The surface this binder covers is mostly helical, with loops along its edges. Its methionine, valine and isoleucine side chains lie beside glutamates and an arginine, so oily and charged groups are close neighbors. It belongs to a ThiS family protein from unclassified Methanoregulaceae, and the sequence may be just one domain of that protein. The binder is a nanobody.

Target: MKITVRMFGRFKQQFWDRKEVSVSEGATVMVALEEVISAFQEGRTTLFDDKGQVRNHIILMVNQKRISHAECGSVVLHDGDELAVLPPVAGG

Starting nanobody: QVQLQESGGGLVQAGGSLRLTCALSERISSFKAVGWFRQPPGKEREFVASLLVFSGYTHYTDSVKGRFTISRDNAENTLYLQMNSLKTEDTAVYYCAAARKAVSIRAEDYDYWGQGTQVTVSS

A model of the two together, with the target as the first chain:
């Protein structure tokens, strides 16, 4: 199936603005992020800490709805979904 | 040419522990995901745990969360499954598997499989 991954703020310069990503049926948000990194390994340390978790300050949204980092391994994506990856908002 | 070989299965009393080992003939870094599946008696093969190779993130089926831990040793090309607090429901043939083409937790997306190792949990 295909999803759209969108990068925001400074992540656009490191990665790209948006890209269609092929993922397996039943892919979680974490599966989708792994596919992104498998195709663009230079971005690994931007998205993940040394323990393999999404870095605490990154904001993740599925179809414009924010998800928690605890949910990344359980939130299932569907064909045509949008996964947005945002840096933290300045000034909180 | 990719070969996976499980070991460490056996008979164990409920509440006990086992550590399964999977030796891979290639470096784990050549795959996108590695994982463990199991086939209970008379049932279809089911997902147990996976490790996403680039991030290191781990997925677990709900019935094993908190009891099982997947890990790897990249220098030894070895995948592990530490199984604690075993229950009779954990009785199954356990398979090591690797996916090269896609990141997934679904068995149909895994390209390479071991022969399986029997785990039997007695009450």

Every structure and binding outcome here comes from computer prediction, not from experiment. Numbering runs sequentially along each chain, with no antibody numbering scheme.

At the start, the nanobody's CDR2 loop lies across the target's M30, E34 and R44, while CDR3 reaches the target's S24, E25, V31 and E35. Each step makes one mutation in the parent sequence, meaning the best design so far.

We begin in CDR2 with S55Q. The binder's S55 hydrogen-bonds to the target's E34 and R44 through its backbone and to E34 through its side chain, and it rests against the target's F48. What is S55Q likely to do to binding?

Result: Likely diminish it greatly. The model cannot place the variant reliably. Glutamine can hydrogen-bond too, but it is probably too long to do so from the serine's position.

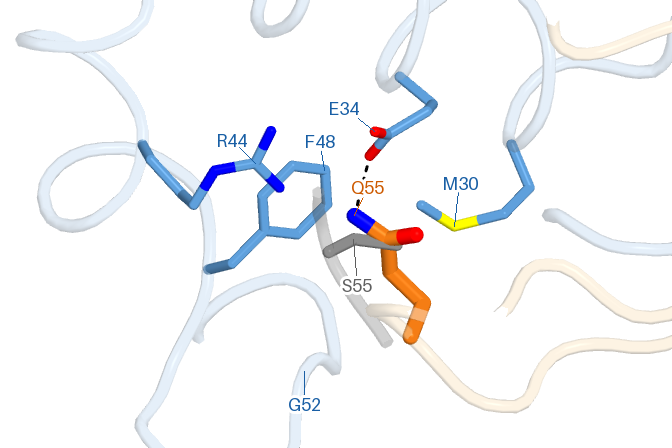
S55Q near the target's E34, R44 and F48, with the old side chain gray, the new one orange and the target's residues blue. Throughout, dashed lines are the polar contacts of just the one model drawn; the text goes by what most predictions agree on, which may be fewer bonds.

The binder's L52, also in CDR2, lies against the target's M30 and E34. True or false: relative to the parent sequence, L52K would favor binding.

Result: False; it is predicted to disfavor binding strongly. No dependable binding mode emerges. A lysine near a glutamate looks attractive, but it may put a charge where the target's methionine needs nonpolar cover.

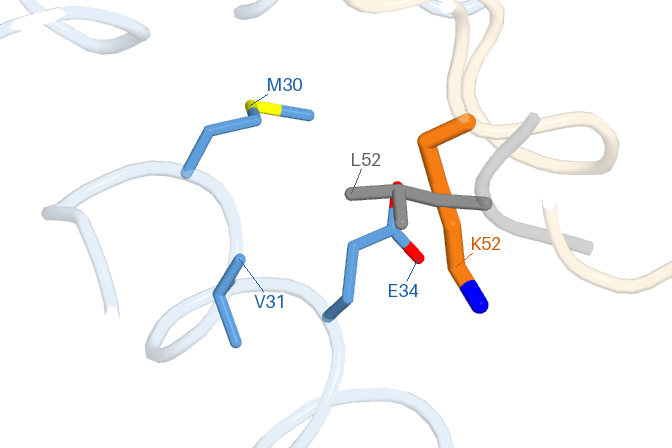
L52K beside the target's M30, V31 and E34.

Take the same leucine, against the target's M30 and E34. Tell me if L52Y compromises binding.

Result: No, predicted binding is about the same. Tyrosine keeps both neighbors and adds the target's V31. Elsewhere, the binder's Y57 and H59 leave the target's G73, and H59 loses its hydrogen bond to the target's T28. These changes may cancel out, and the parent sequence stays.

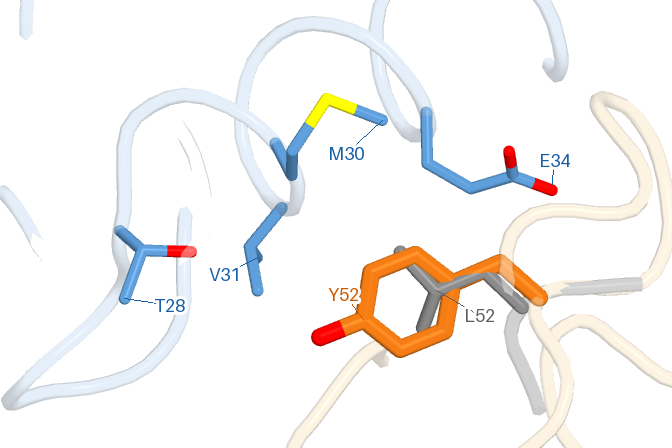
L52Y with the target's T28, M30, V31 and E34.

L52I swaps that leucine, still touching the target's M30 and E34, for its isomer. A quick sanity check: gain, loss, or wash?

Result: A large predicted loss, with the binder's placement uncertain. Being hydrophobic is apparently not enough. Isoleucine branches right beside the backbone, unlike leucine and tyrosine, which may crowd the loop.

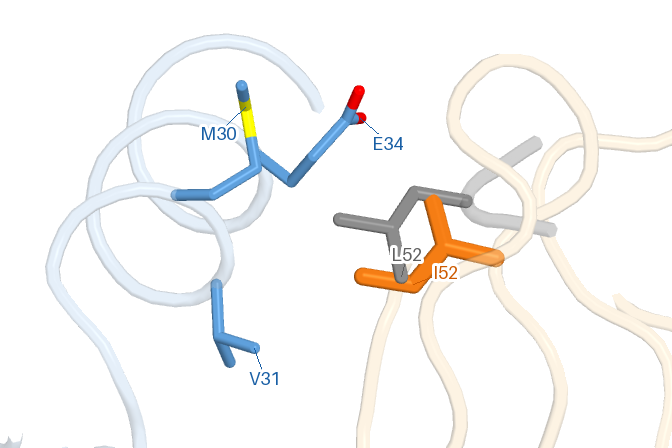
L52I next to the target's M30, V31 and E34.

In CDR3, the binder's R106 leans on the target's E25 and hydrogen-bonds to its backbone. What should we expect R106G to do to binding?

Result: Likely diminish it. Glycine makes no lasting contact. The binder's D109 gains a hydrogen bond to the target's S24, but the binder's Y57 and H59 lose their hold on the target's G73, and H59 its bond to the target's T28. The arginine may help seat the whole nanobody.

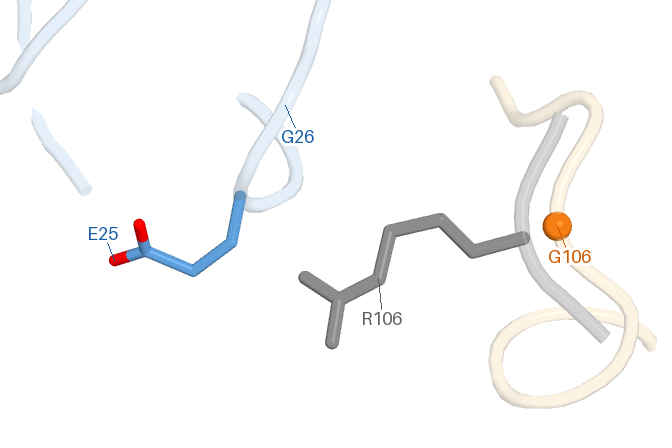
R106G by the target's E25 and G26.

Back in CDR2, the binder's Y57 spans the target's M30, Q53 and G73. True or false: Y57L would improve on the parent sequence.

Result: False; predicted binding is far weaker. The model finds no arrangement it trusts. Leucine probably lacks the reach and flat face needed to join the methionine to the neighboring loops.

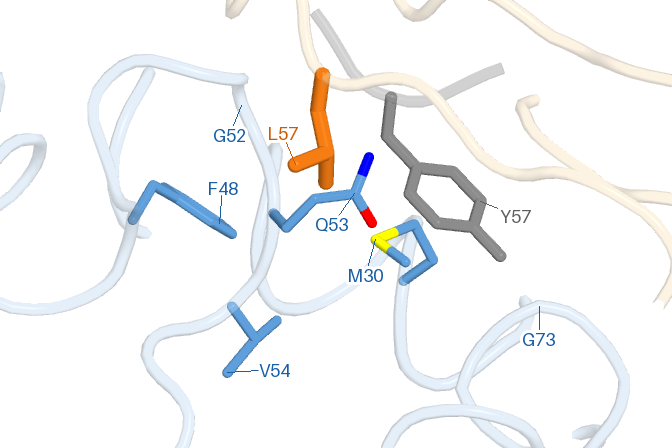
Y57L among the target's M30, F48, G52, Q53 and G73.

L52R puts an arginine where the binder's leucine meets the target's M30 and E34. Does it compromise binding?

Result: Yes, severely, in the prediction. Again the complex is poorly defined. Both positive side chains fare badly here, suggesting that the nearby glutamate cannot make up for a charge against the methionine.

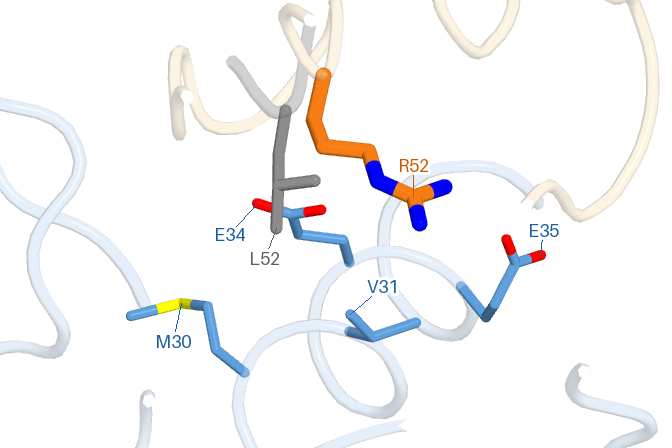
L52R near the target's M30, V31, E34 and E35.

S55G removes the side chain of the binder's serine, which bonds to the target's E34 and R44 and touches its F48. Gain, loss, or wash?

Result: A heavy computed loss, with no reliable placement. Glycine could still form the backbone bonds, so the serine's hydroxyl probably matters, although added loop flexibility may also hurt.

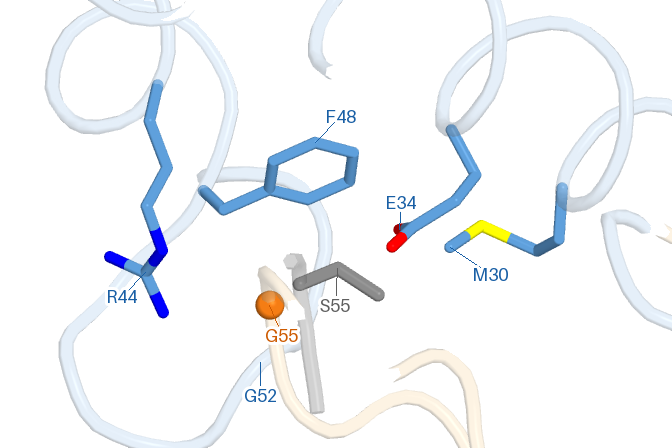
S55G laid onto the earlier design's pose, with the target's E34, R44 and F48.

Next door, the binder's F54 bonds through its backbone to the target's E34 and R44, and nestles against the target's E34, I37, S38 and Q41. What is F54R likely to do?

Result: Likely weaken binding. Arginine only grazes the target's S38, and the backbone bonds at this position are gone. The binder's L52 picks up the target's V31, but its H59 loses the bond to the target's T28, and its V103 leaves the target's S24 and V31. A charged side chain seems a poor partner for the patch around the target's I37.

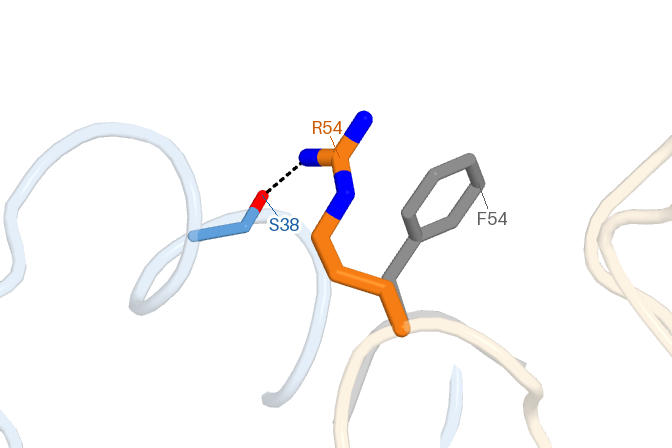
F54R by the target's S38, with the old binder laid onto the new pose.

Consider S55L, again at the binder's serine that bonds to the target's E34 and R44 beside its F48. True or false: this mutation would favor binding.

Result: False; the model strongly disfavors it and cannot settle on a complex. Leucine might suit a phenylalanine neighbor, but it has no hydroxyl for the target's E34 and probably needs too much room.

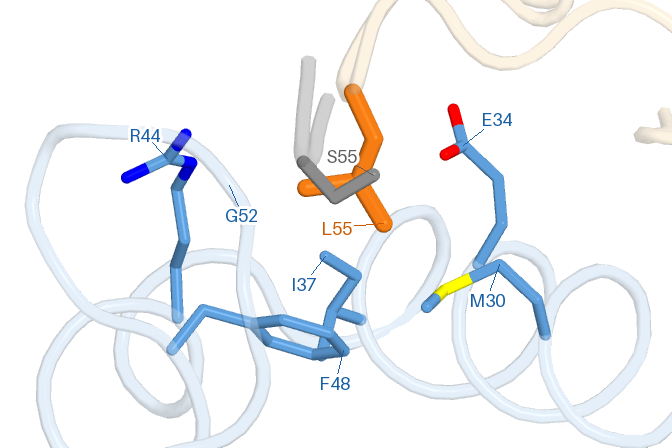
S55L amid the target's M30, E34, I37, R44 and F48.

In CDR3, the binder's V103 makes backbone hydrogen bonds to the target's S24 and E35 and sits against its V31, E34 and E35. Tell me if V103Y compromises binding.

Result: Yes, predicted binding falls sharply. Tyrosine keeps the bond to the target's S24, still touches its E34 and E35, and adds a hydrogen bond to its S38. However, the contact with the target's V31 and the backbone bond to its E35 disappear. The ring seems too large to sit where valine does.

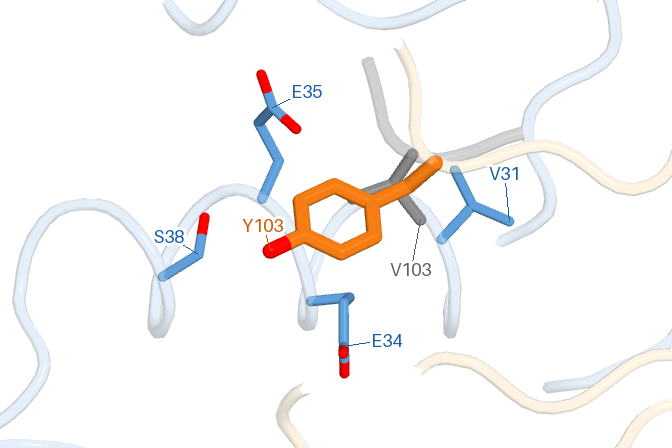
V103Y with the target's V31, E34, E35 and S38.

In CDR1, the binder's K32 forms a salt bridge with the target's E35. A quick check on K32D: gain, loss, or wash?

Result: A large predicted loss. The model has no firm position for the binder. Reversing the charge presumably turns attraction to the glutamate into repulsion.

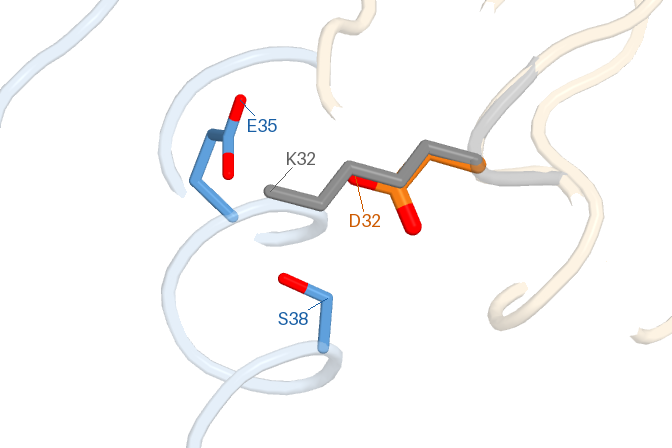
K32D laid onto the earlier design's pose, near the target's E35 and S38.

The binder's D109, in CDR3, only brushes the target's S24. What is D109V likely to do to binding?

Result: Likely diminish it greatly, leaving no trustworthy model of the complex. So faint a contact does not explain this. The aspartate may support the shape of CDR3 itself.

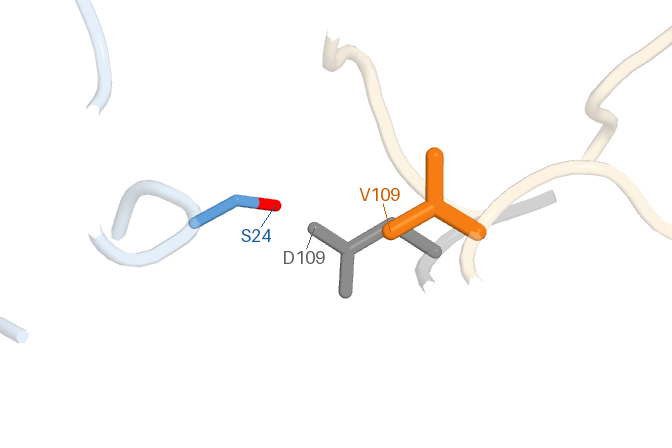
D109V beside the target's S24.

Also in CDR3, the binder's A102 makes only glancing contact with the target's E35. True or false: relative to the parent sequence, A102Y would favor binding.

Result: False; predicted binding is essentially unaffected. Tyrosine lies along the target's S22, V23 and S24, while the binder's H59 loses the target's T28 and G73. Contact gained at one edge may be paid for at another, and the mutation is not kept.

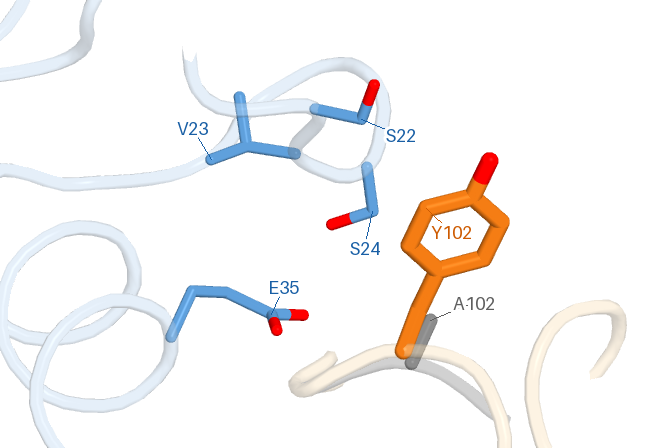
A102Y with the target's S22, V23, S24 and E35.

Now put lysine in place of that alanine, which just skims the target's E35. Does A102K compromise binding?

Result: It doesn't; it is predicted to strengthen it, and A102K joins the parent sequence. Lysine rests against the target's S24 with no contacts lost elsewhere. Its flexibility may let it fit without disturbing the interface. Its charge may also suit this glutamate-rich surface, though no salt bridge appears.

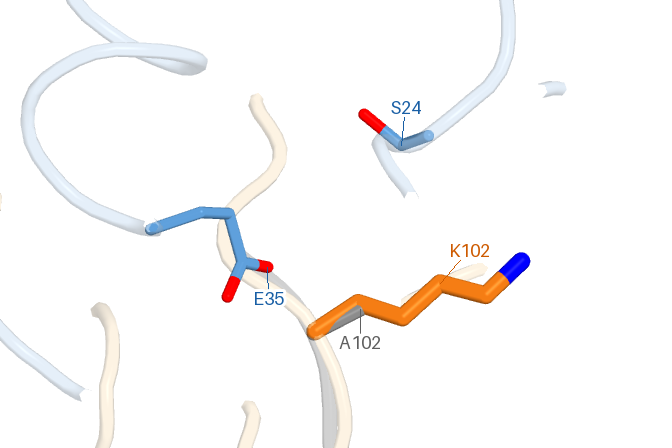
A102K near the target's S24 and E35.

In the updated parent sequence, S55 still bonds to the target's E34 and R44 and touches its F48. Is S55E a gain, a loss, or a wash?

Result: A steep predicted loss, with the binding mode unresolved. Glutamate might pair with the target's R44, but it brings bulk and negative charge next to the target's E34. All the replacements suggest that this spot needs both serine's small size and its hydroxyl.

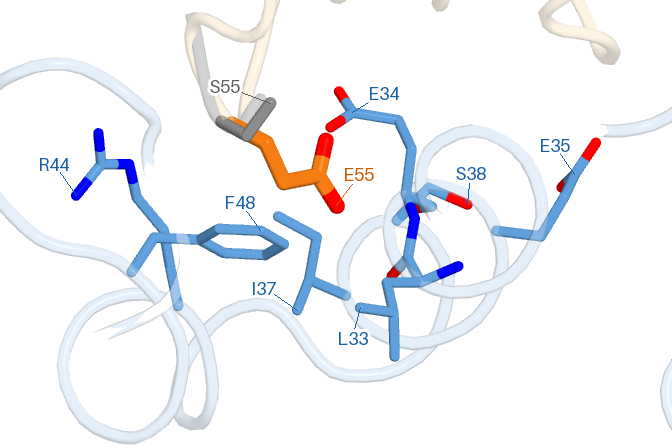
S55E laid onto the earlier design's pose, with the target's E34, I37, R44 and F48.

Return to the binder's Y57, lying across the target's M30, Q53 and G73. What would Y57V do to binding?

Result: Likely diminish it a great deal. The model cannot locate the binder with any certainty. Valine is shorter still than leucine, which supports the idea that this site needs tyrosine's broad reach.

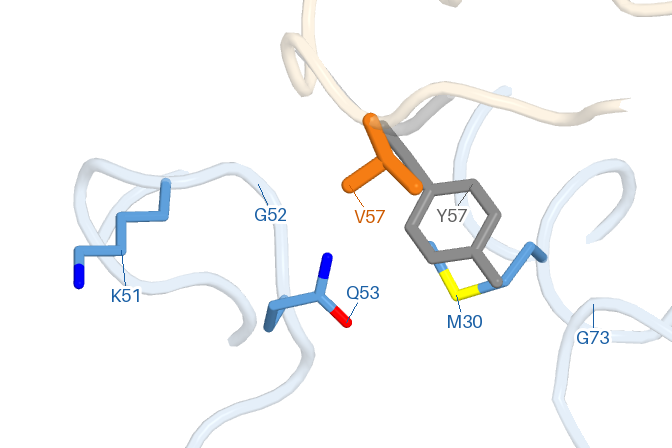
Y57V laid onto the earlier design's pose, by the target's M30, Q53 and G73.

The binder's I105, in CDR3, has no consistent contact with the target. True or false: I105L would favor binding over the parent sequence.

Result: True, by the prediction, and I105L is carried forward alongside A102K. Leucine reaches the target's V31. Moving the branch farther from the backbone probably lets the same nonpolar bulk meet the valine.

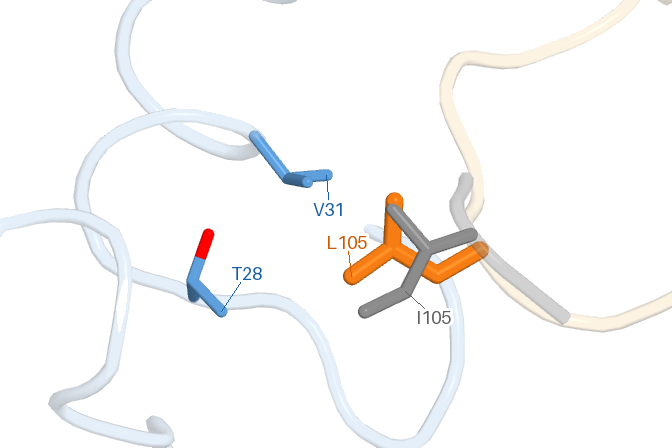
I105L next to the target's T28 and V31.

The binder's F54 still makes backbone bonds to the target's E34 and R44, and fits against its E34, I37, S38 and Q41. Tell me if F54L compromises binding.

Result: It doesn't; predicted binding improves, and F54L is kept. Leucine preserves the backbone bonds and stays against the target's I37, S38 and Q41, though it no longer leans on E34. No new contact explains the gain. Given the arginine result, a compact nonpolar side chain may simply fit best.

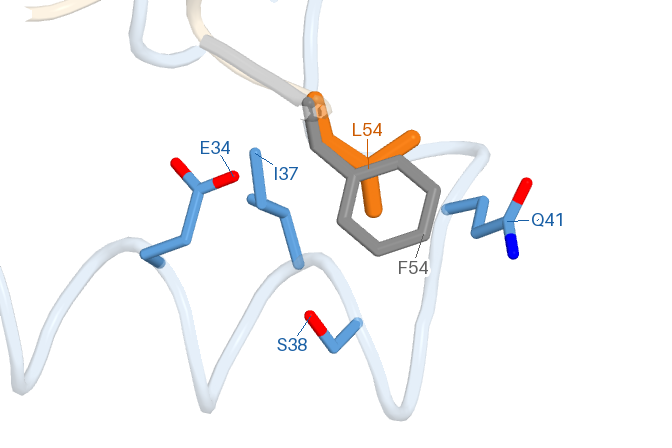
F54L among the target's E34, I37, S38 and Q41.

The best design overall combines F54L, A102K and I105L. It is predicted to bind far better than the starting nanobody, and its interface is modelled with confidence.

Final nanobody: QVQLQESGGGLVQAGGSLRLTCALSERISSFKAVGWFRQPPGKEREFVASLLVLSGYTHYTDSVKGRFTISRDNAENTLYLQMNSLKTEDTAVYYCAAARKKVSLRAEDYDYWGQGTQVTVSS

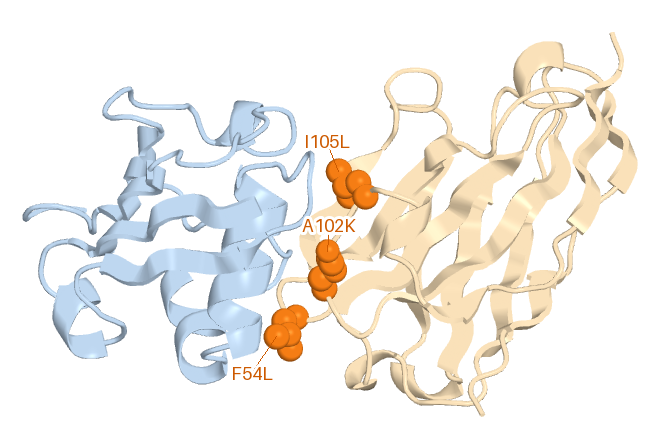
The whole final complex, with the target pale blue, the binder pale orange and the side chains that differ from the start as orange spheres.

So what does this target want from a binder? The predictions favor a CDR2 whose backbone at positions 53 to 55 bonds to the target's E34, with 54 and 55 also holding the target's R44. Binder position 55 needs serine's small hydroxyl-bearing side chain. Position 54 needs a nonpolar one for the target's I37, preferably leucine. The target's M30 is best covered by the binder's Y57 and by leucine, or alternatively tyrosine, at 52.

Beyond CDR2, the predictions favor the binder's K32 opposite the target's E35, and its compact V103 and L105 against the target's V31. At the edge, they favor the binder's K102 and R106 by the target's S24 and E25, and keeping its D109 despite the scant contact.

They disfavor positive charge at binder positions 52 and 54, negative charge at 32 and 55, isoleucine at 52, smaller aliphatic side chains at 57, a bulky ring at 103 and glycine at 55 or 106. On this surface, the modelled gains come from modest changes that leave the central backbone hydrogen bonds in place.